Mutating a nanobody against a putative pre-16S rRNA nuclease

The target is a putative pre-16S rRNA nuclease from Alphaproteobacteria, possibly one domain of the full protein. The site spans a helical surface and the strands and loop beside it.

Target sequence: MHIRNINEINNLIGRGQRVLGLDLGTKTIGLALSDVERIVATPYKSLSRKKFSLNAKELKVITKSENVGALIIGLPMNMDGSFGPAAQSIKDYSKKLAHEDFALISLWDERLSTVAVEKIMIQADLSRKRRSQIVDKLAATFILQGALDLMSTNNI

Starting nanobody: QVQLQESGGGLVQAGGSLRLSCAASGSIFIFYPVGWYRQAPGKEREFVATIRILGGTYYADSVKGRFTISRDNAKNTVYLQMNSLKPEDTAVYYCAVKAVGGDVGSLGAPYWGQGTQVTVSS

Co-folded model of the target and the binder:
Amino acid sequence: MHIRNINEINNLIGRGQRVLGLDLGTKTIGLALSDVERIVATPYKSLSRKKFSLNAKELKVITKSENVGALIIGLPMNMDGSFGPAAQSIKDYSKKLAHEDFALISLWDERLSTVAVEKIMIQADLSRKRRSQIVDKLAATFILQGALDLMSTNNI
Amino acid sequence: QVQLQESGGGLVQAGGSLRLSCAASGSIFIFYPVGWYRQAPGKEREFVATIRILGGTYYADSVKGRFTISRDNAKNTVYLQMNSLKPEDTAVYYCAVKAVGGDVGSLGAPYWGQGTQVTVSS
Repeated sequence: MHIRNINEINNLIGRGQRVLGLDLGTKTIGLALSDVERIVATPYKSLSRKKFSLNAKELKVITKSENVGALIIGLPMNMDGSFGPAAQSIKDYSKKLAHEDFALISLWDERLSTVAVEKIMIQADLSRKRRSQIVDKLAATFILQGALDLMSTNNI
Repeated sequence: QVQLQESGGGLVQAGGSLRLSCAASGSIFIFYPVGWYRQAPGKEREFVATIRILGGTYYADSVKGRFTISRDNAKNTVYLQMNSLKPEDTAVYYCAVKAVGGDVGSLGAPYWGQGTQVTVSS
């Protein structure tokens, strides 16, 4: 199994299957979940970062219980499109998940949603501290919603 | 915990306009998708429009081009501008935070407001 292009996902998963967004942090894995129509993303859970086999087992259980067909993993690429150490580590982790073969895996270039996130934070007139707290809590949701918006023909 | 209050409903002639407001108390509009739904007498509640956390909008086919959803993140308020109103738009309009929970077993149900009546006369 290999990493899929985001544009392939809707055609490869079943009608009514959900999509799970992942924010792979150093201490936690943030999770967001889509609705069955794959229009909206909301926060779901946060998992403690453990060794790969244990976290992969947790993810497999979630994909089964929530009828998830694909995982969208945030990828913090450098602005020039190259991979820094964090992005390379996430890519390597994602390849290992793809070999577990319990769901399709795709990556989301976080640069594609950064402008929209920043705009919302400015419009909400939030303090720097509050913005940081929100980003930490909602990172997986921003990743998943950005991906869902691209996958949808009704993006505005 | 979110409490939602709709306002702006009323009686209007066909072809007219209304603007509905949904104000939230508590902390959280900018962190959840917010939607408008409506229920006519004797019918099921139906989706009208939603604005998602990154600002994208999505509309039911029956209202596209006539209704516009927007939000003011600083005021924690979502609006539904309804233009070119038709008698078929007559319903109680509800604001909701549609968490994944309506369609996901382990997450909670959507939070609903009390509703505001919109009546469009011919």

Numbering runs sequentially along each chain, without an antibody scheme. All structures and binding changes come from a computer model's assessment of each variant, not from measurement. Each variant is built on the running best and compared with it. Mutations are always in the nanobody.

1. What happens with R52Y in CDR2 and V104Y in CDR3? Result: The variant is predicted to bind far more weakly. R52 originally lies against target I39, V40 and Q145, hydrogen bonds to the I39 backbone and forms a salt bridge with D149, while V104 has no stable contact. Tyrosine cannot supply that salt bridge, but the model finds no reliable arrangement of the complex, so neither mutation can be singled out.

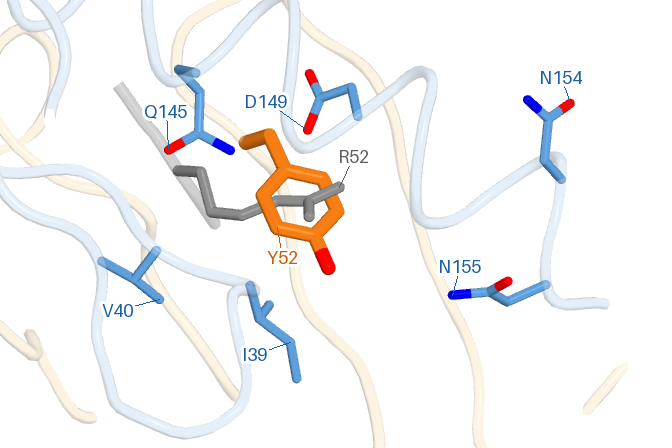
R52Y is shown near target I39, V40, Q145 and D149, with the old side chain gray, the new one orange and target residues blue. Each close-up shows one of several predicted models, with close polar atoms joined by dashes; the text counts only contacts that most of the models share.

2. How does S106Y in CDR3 fare? Result: Predicted binding is essentially unchanged. Neither serine nor tyrosine holds a contact with the target, so the added ring appears to find no partner.

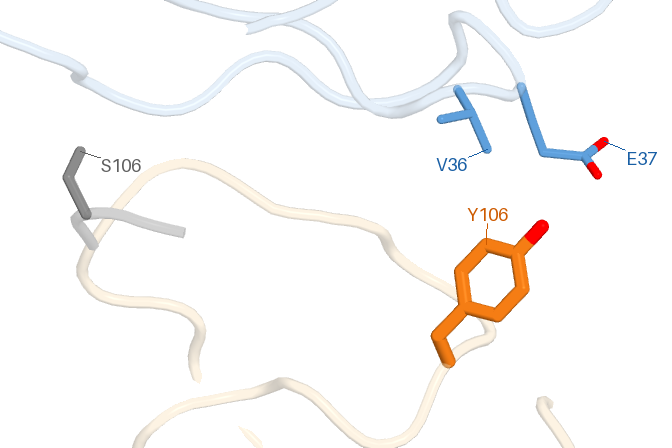
S106Y is shown with target V36 and E37.

3. What follows from Y32N in CDR1 together with V104I in CDR3? Result: The computed effect is about neutral. Asparagine gives up the tyrosine's contact with target P43, and position 104 stays unengaged. The nanobody shifts, its D103 leaving target V36 and its framework N73 gaining a hydrogen bond to target Q123. The Y32 contact seems replaceable in this setting.

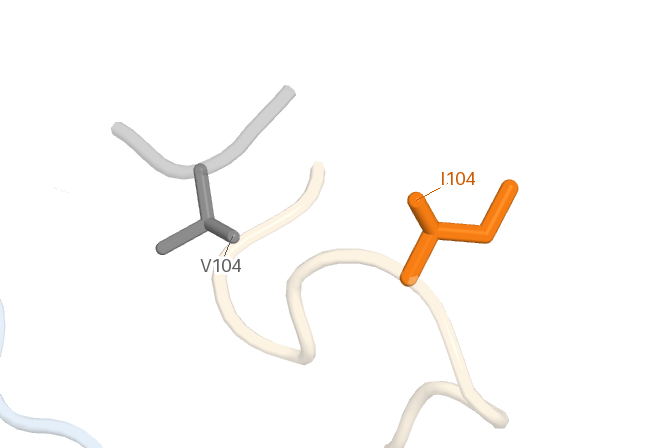
V104I is shown with no target residue close enough to draw.

4. What if R52G in CDR2 accompanies D103E in CDR3? Result: This pair is computed to be highly unfavorable. Glycine removes the side chain that reaches target I39, V40, Q145 and D149, while glutamate lengthens an acid that rests on target V36. Losing the arginine is the more drastic change and the likelier cause, though no dependable complex emerges to inspect.

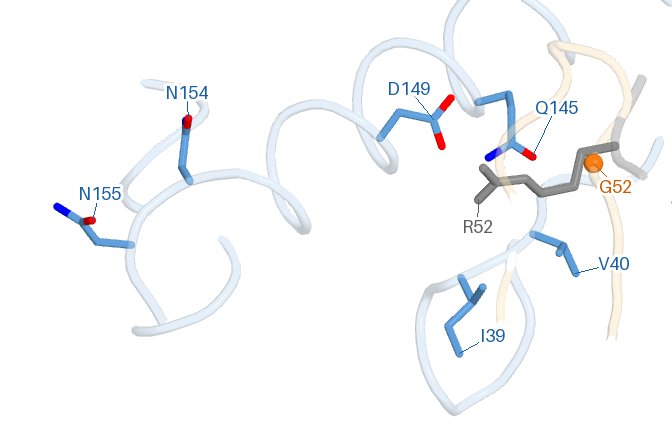
R52G is shown near target I39, V40, Q145 and D149.

5. What does V104I do alone? Result: It leaves predicted binding about where it was. The slightly larger side chain just grazes target P43, and neighboring D103 loses its contact with target V36.

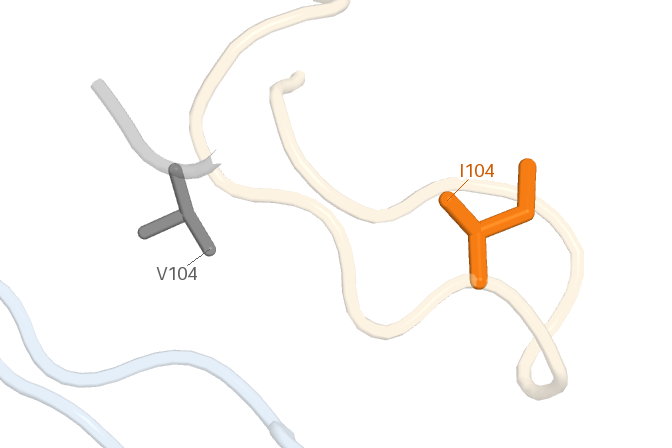
V104I appears without any target residue in drawing range.

6. How do D103E and L107S, both in CDR3, affect binding? Result: No real change is predicted. The longer acid trades target V36 for glancing contact with Y44 and K45, and position 107 makes no lasting contact either way. Tolerance of D103E here strengthens the suspicion that R52G caused the loss in variant 4.

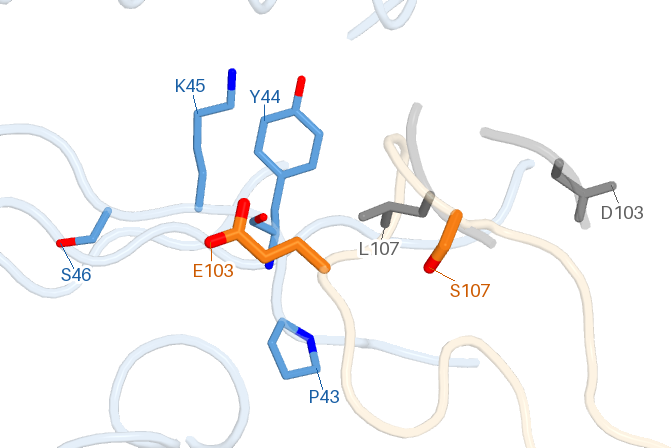
D103E and L107S are shown with target P43, Y44, K45 and S46.

7. What comes of D103T with S106E in CDR3? Result: The variant is expected to bind about as well as the running best. Threonine rests on target V36 as aspartate does, glutamate finds no partner, and nanobody N73 gains a hydrogen bond to target Q123. Contact with V36 evidently needs no negative charge.

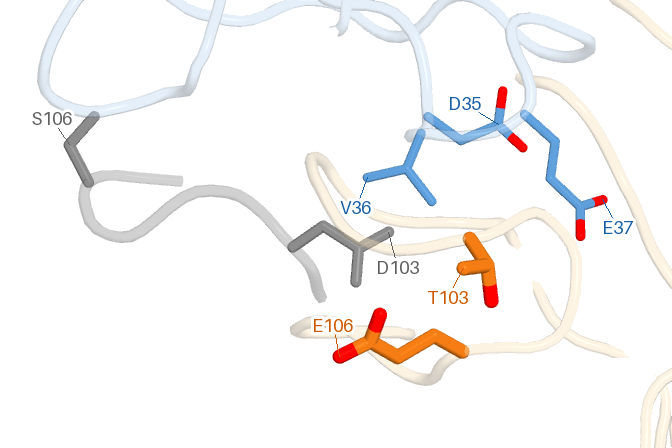
D103T and S106E are shown with target D35, V36 and E37.

8. What is the effect of L54I in CDR2 with L107F in CDR3? Result: Much weaker binding is predicted. L54 originally sits against target I120, F142 and Q145, whereas L107 is unengaged. Isoleucine branches closer to the backbone and may fit this helical surface poorly, but the model cannot place the nanobody with confidence, and the bulkier F107 could also be responsible.

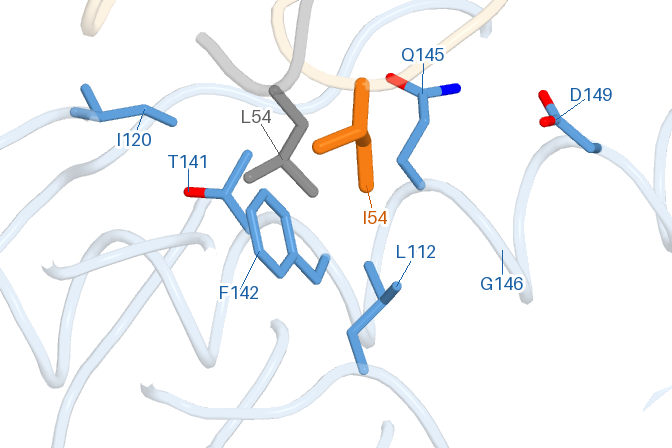
L54I is shown near target I120, T141, F142 and Q145.

9. How does R52T in CDR2 fare with V100P in CDR3? Result: The variant is predicted to bind more tightly and becomes the running best. Threonine keeps only the contact with target Q145, so the D149 salt bridge is not essential here. Proline extends a light touch on target T42 to P43 and Y44, while nanobody D103 leaves target V36. Threonine may offer a compact fit that tyrosine and glycine lack, or proline may steady CDR3; their contributions cannot be separated.

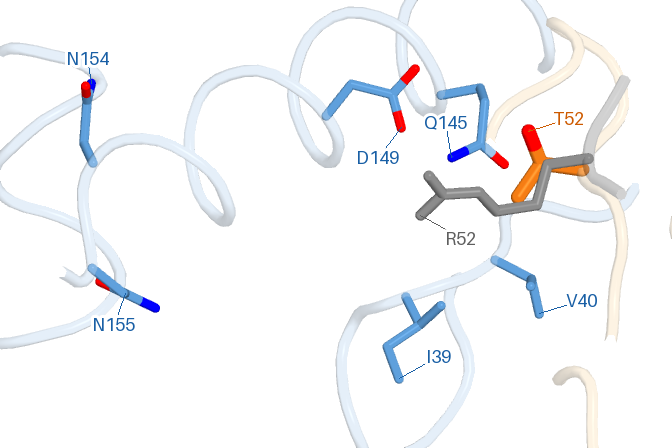
R52T is shown near target I39, V40, Q145 and D149.

10. What does I30S in CDR1 do? Result: Computed binding stays about level. Serine loses the isoleucine's contact with target A124, as does nanobody N73, and the shifted nanobody moves F31 from target I134 to I122. This edge of the interface seems able to rearrange at little cost.

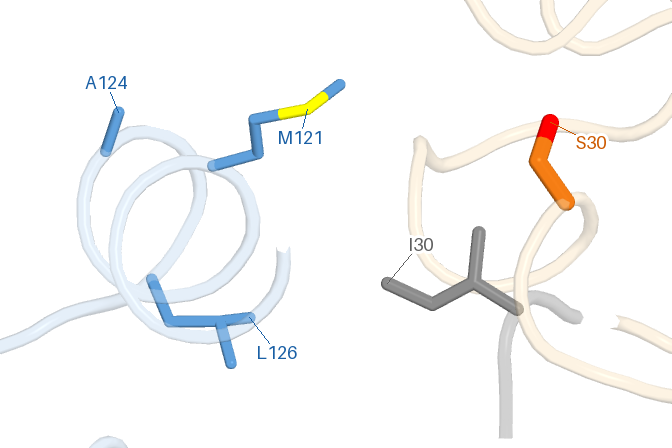
I30S is shown with target M121, A124 and L126.

11. What happens when CDR3 takes A99R and G102N? Result: The pair is computed to be roughly neutral. Arginine only brushes target T42, as alanine does, and asparagine loses the glycine's faint contacts with D35, V40 and T42. Nanobody P100 settles onto target P43 while K98 leaves target V40. Neither larger side chain finds a new partner.

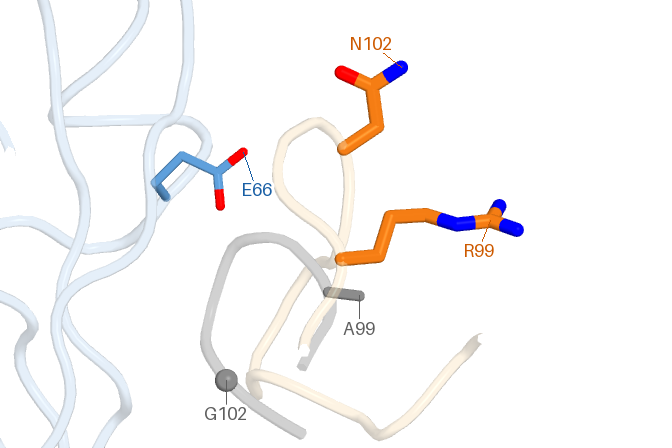
G102N and A99R are shown with target E66.

12. How does F29L in CDR1 combine with V104I in CDR3? Result: Little change in binding is predicted. Position 29 stays off the target. I104 now lies against target I39 and makes a backbone hydrogen bond to D35, while nanobody D103 bonds to the backbone of target V36 and K98 leaves target V40. New contacts need not bring a net gain.

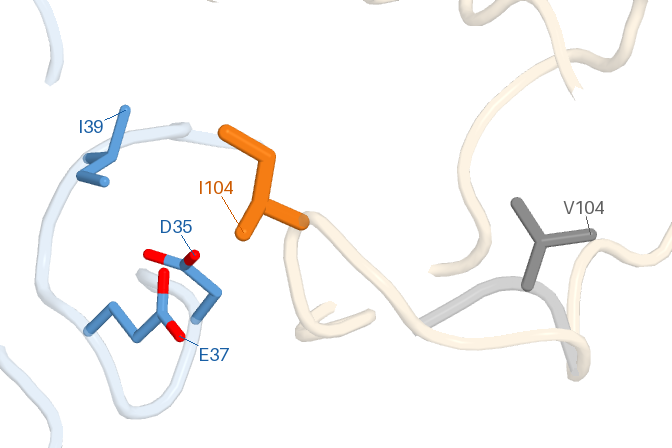
V104I is shown with target D35, E37 and I39.

13. What follows from F31Y in CDR1 and I53V in CDR2? Result: Predicted binding holds steady. Tyrosine keeps target I134 and L138 and adds K137, while valine retains T141, F142 and Q145. Both mutations preserve the character of the side chain, aromatic or branched and nonpolar, which probably explains the tolerance.

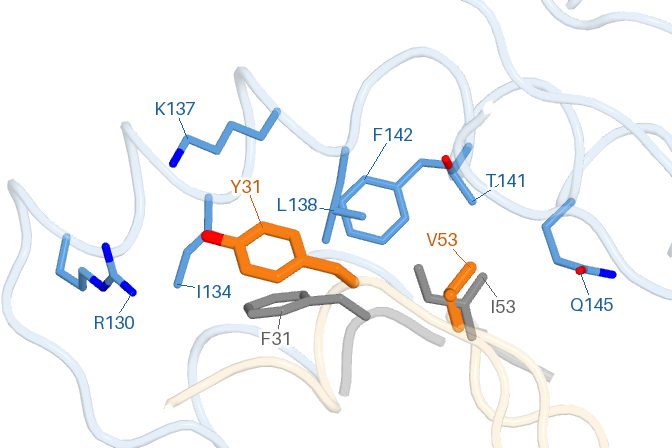
I53V and F31Y are shown with target I134, K137, L138, T141, F142 and Q145.

14. What does G108D in CDR3 do? Result: It is computed to be strongly favorable and joins R52T and V100P in the running best. Neither glycine nor aspartate holds a target contact. Elsewhere, nanobody F31, D103 and V104 gain contacts with target M121, D35 and I39 respectively, while N73 and K98 lose target A124 and V40. The effect seems indirect, perhaps through a less flexible CDR3, and the contacts alone do not explain its size.

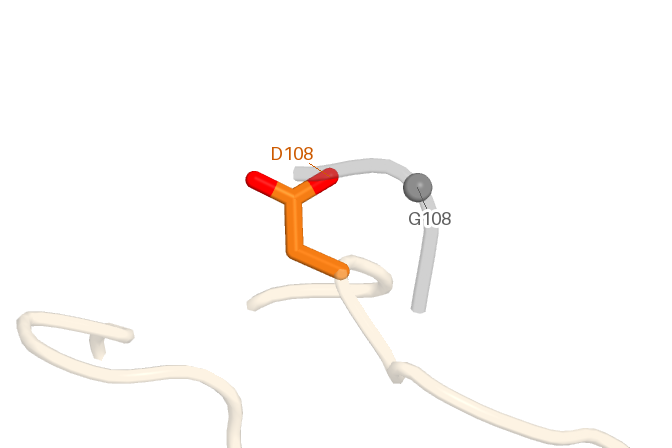
G108D is shown with no target residue near enough to draw.

15. What if CDR1 now takes both F29L and I30S? Result: The prediction hardly moves. Position 29 remains unengaged, and serine skims target I120 and A124 where isoleucine skims I120. Again, neither position seems to need its large hydrophobic side chain.

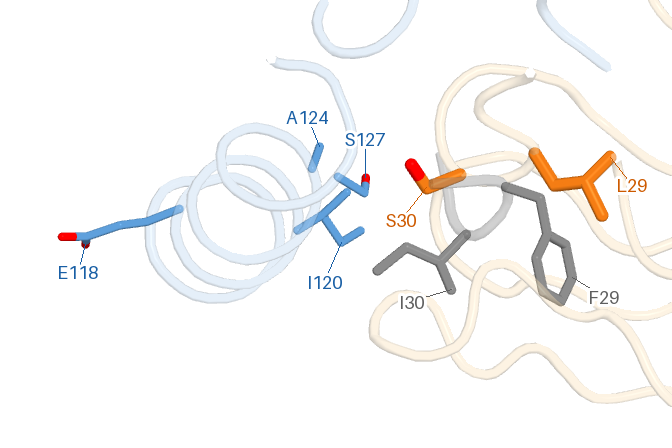
I30S and F29L are shown with target E118, I120, A124 and S127.

16. How do I28T in CDR1 and D103G in CDR3 fare? Result: Tighter binding is predicted, and both mutations enter the running best. Threonine gives up the isoleucine's contact with target A124. D103 hydrogen bonds to the backbone of target V36 but also presses against D35, another acid; glycine only lightly touches D35 and V40. Relief of charge repulsion is a plausible reason, although D103T brings no gain in the earlier setting of variant 7, and I28T may contribute.

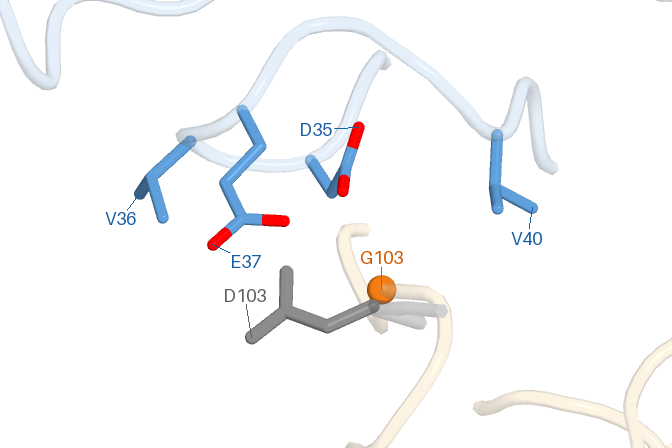
D103G is shown with target D35, V36, E37 and V40.

17. What comes of P100D with G103K in CDR3? Result: The variant is predicted to bind far more weakly. Aspartate loses the proline's light contacts with target L33, T42, P43 and Y44, and lysine loses those of glycine without pairing with D35. Nanobody V104 gains target V40, but I30 and F31 lose target I120 and F142. Replacing proline and glycine may reshape CDR3 and disturb CDR1, though neither mutation is tested alone.

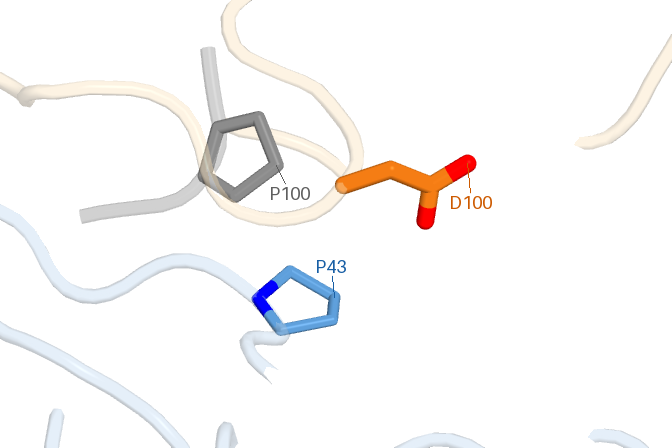
P100D is shown with target P43.

18. What is the effect of L54P in CDR2 with K98Y in CDR3? Result: The combination is computed to be unfavorable. Proline keeps target F142 and Q145, and tyrosine lies on V40 where lysine only grazes T42. Nanobody I53, P100 and V104 gain contacts with target P43, Y44 and D35 respectively, but F31 loses F142, Y32 loses P43 and I53 loses Q145. Either mutation could be loosening the hold on the helix.

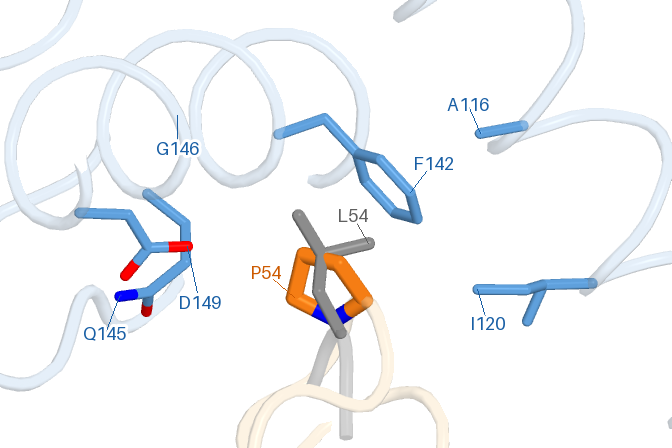
L54P is shown near target I120, F142, Q145 and G146.

The overall best is variant 16, carrying I28T, R52T, V100P, D103G and G108D. It is predicted to bind far more tightly than the starting nanobody, with a confidently modelled interface.

Final nanobody: QVQLQESGGGLVQAGGSLRLSCAASGSTFIFYPVGWYRQAPGKEREFVATITILGGTYYADSVKGRFTISRDNAKNTVYLQMNSLKPEDTAVYYCAVKAPGGGVGSLDAPYWGQGTQVTVSS

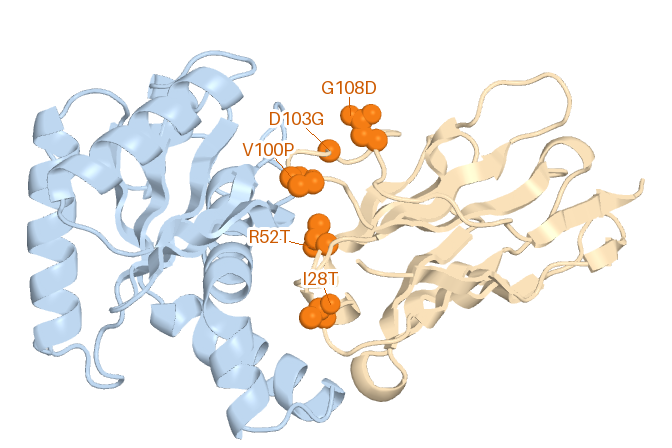
The final complex is shown with the target pale blue, the nanobody pale orange and the side chains that differ from the start as orange spheres.

On the target's helices, the predictions favor nonpolar packing: an aromatic at nanobody position 31 against M121, I134, L138 and F142, isoleucine or valine at 53 against T141, F142 and Q145, and leucine at 54 against F142 and Q145. T52 also meets Q145. At the edge, nanobody S27 hydrogen bonds to target R130, and the replaceable I30 touches I120 and A124.

On the strands and loop, nanobody Y32 meets target P43, P33 meets V40 and T42, and Y58 and V104 flank I39, while the G101 backbone hydrogen bonds to R18 and T42. The predictions favor proline at 100 and glycine at 103, each gained alongside another mutation. The only gain traced to a single mutation comes from aspartate at 108, which has no steady target contact.

The predictions argue against tyrosine or glycine at 52, isoleucine or proline at 54, and P100D with G103K, although all these losses come from paired mutations. An acid close to target D35 also looks worth avoiding, and enlarging side chains at 99, 102, 104 or 106 brings no computed benefit.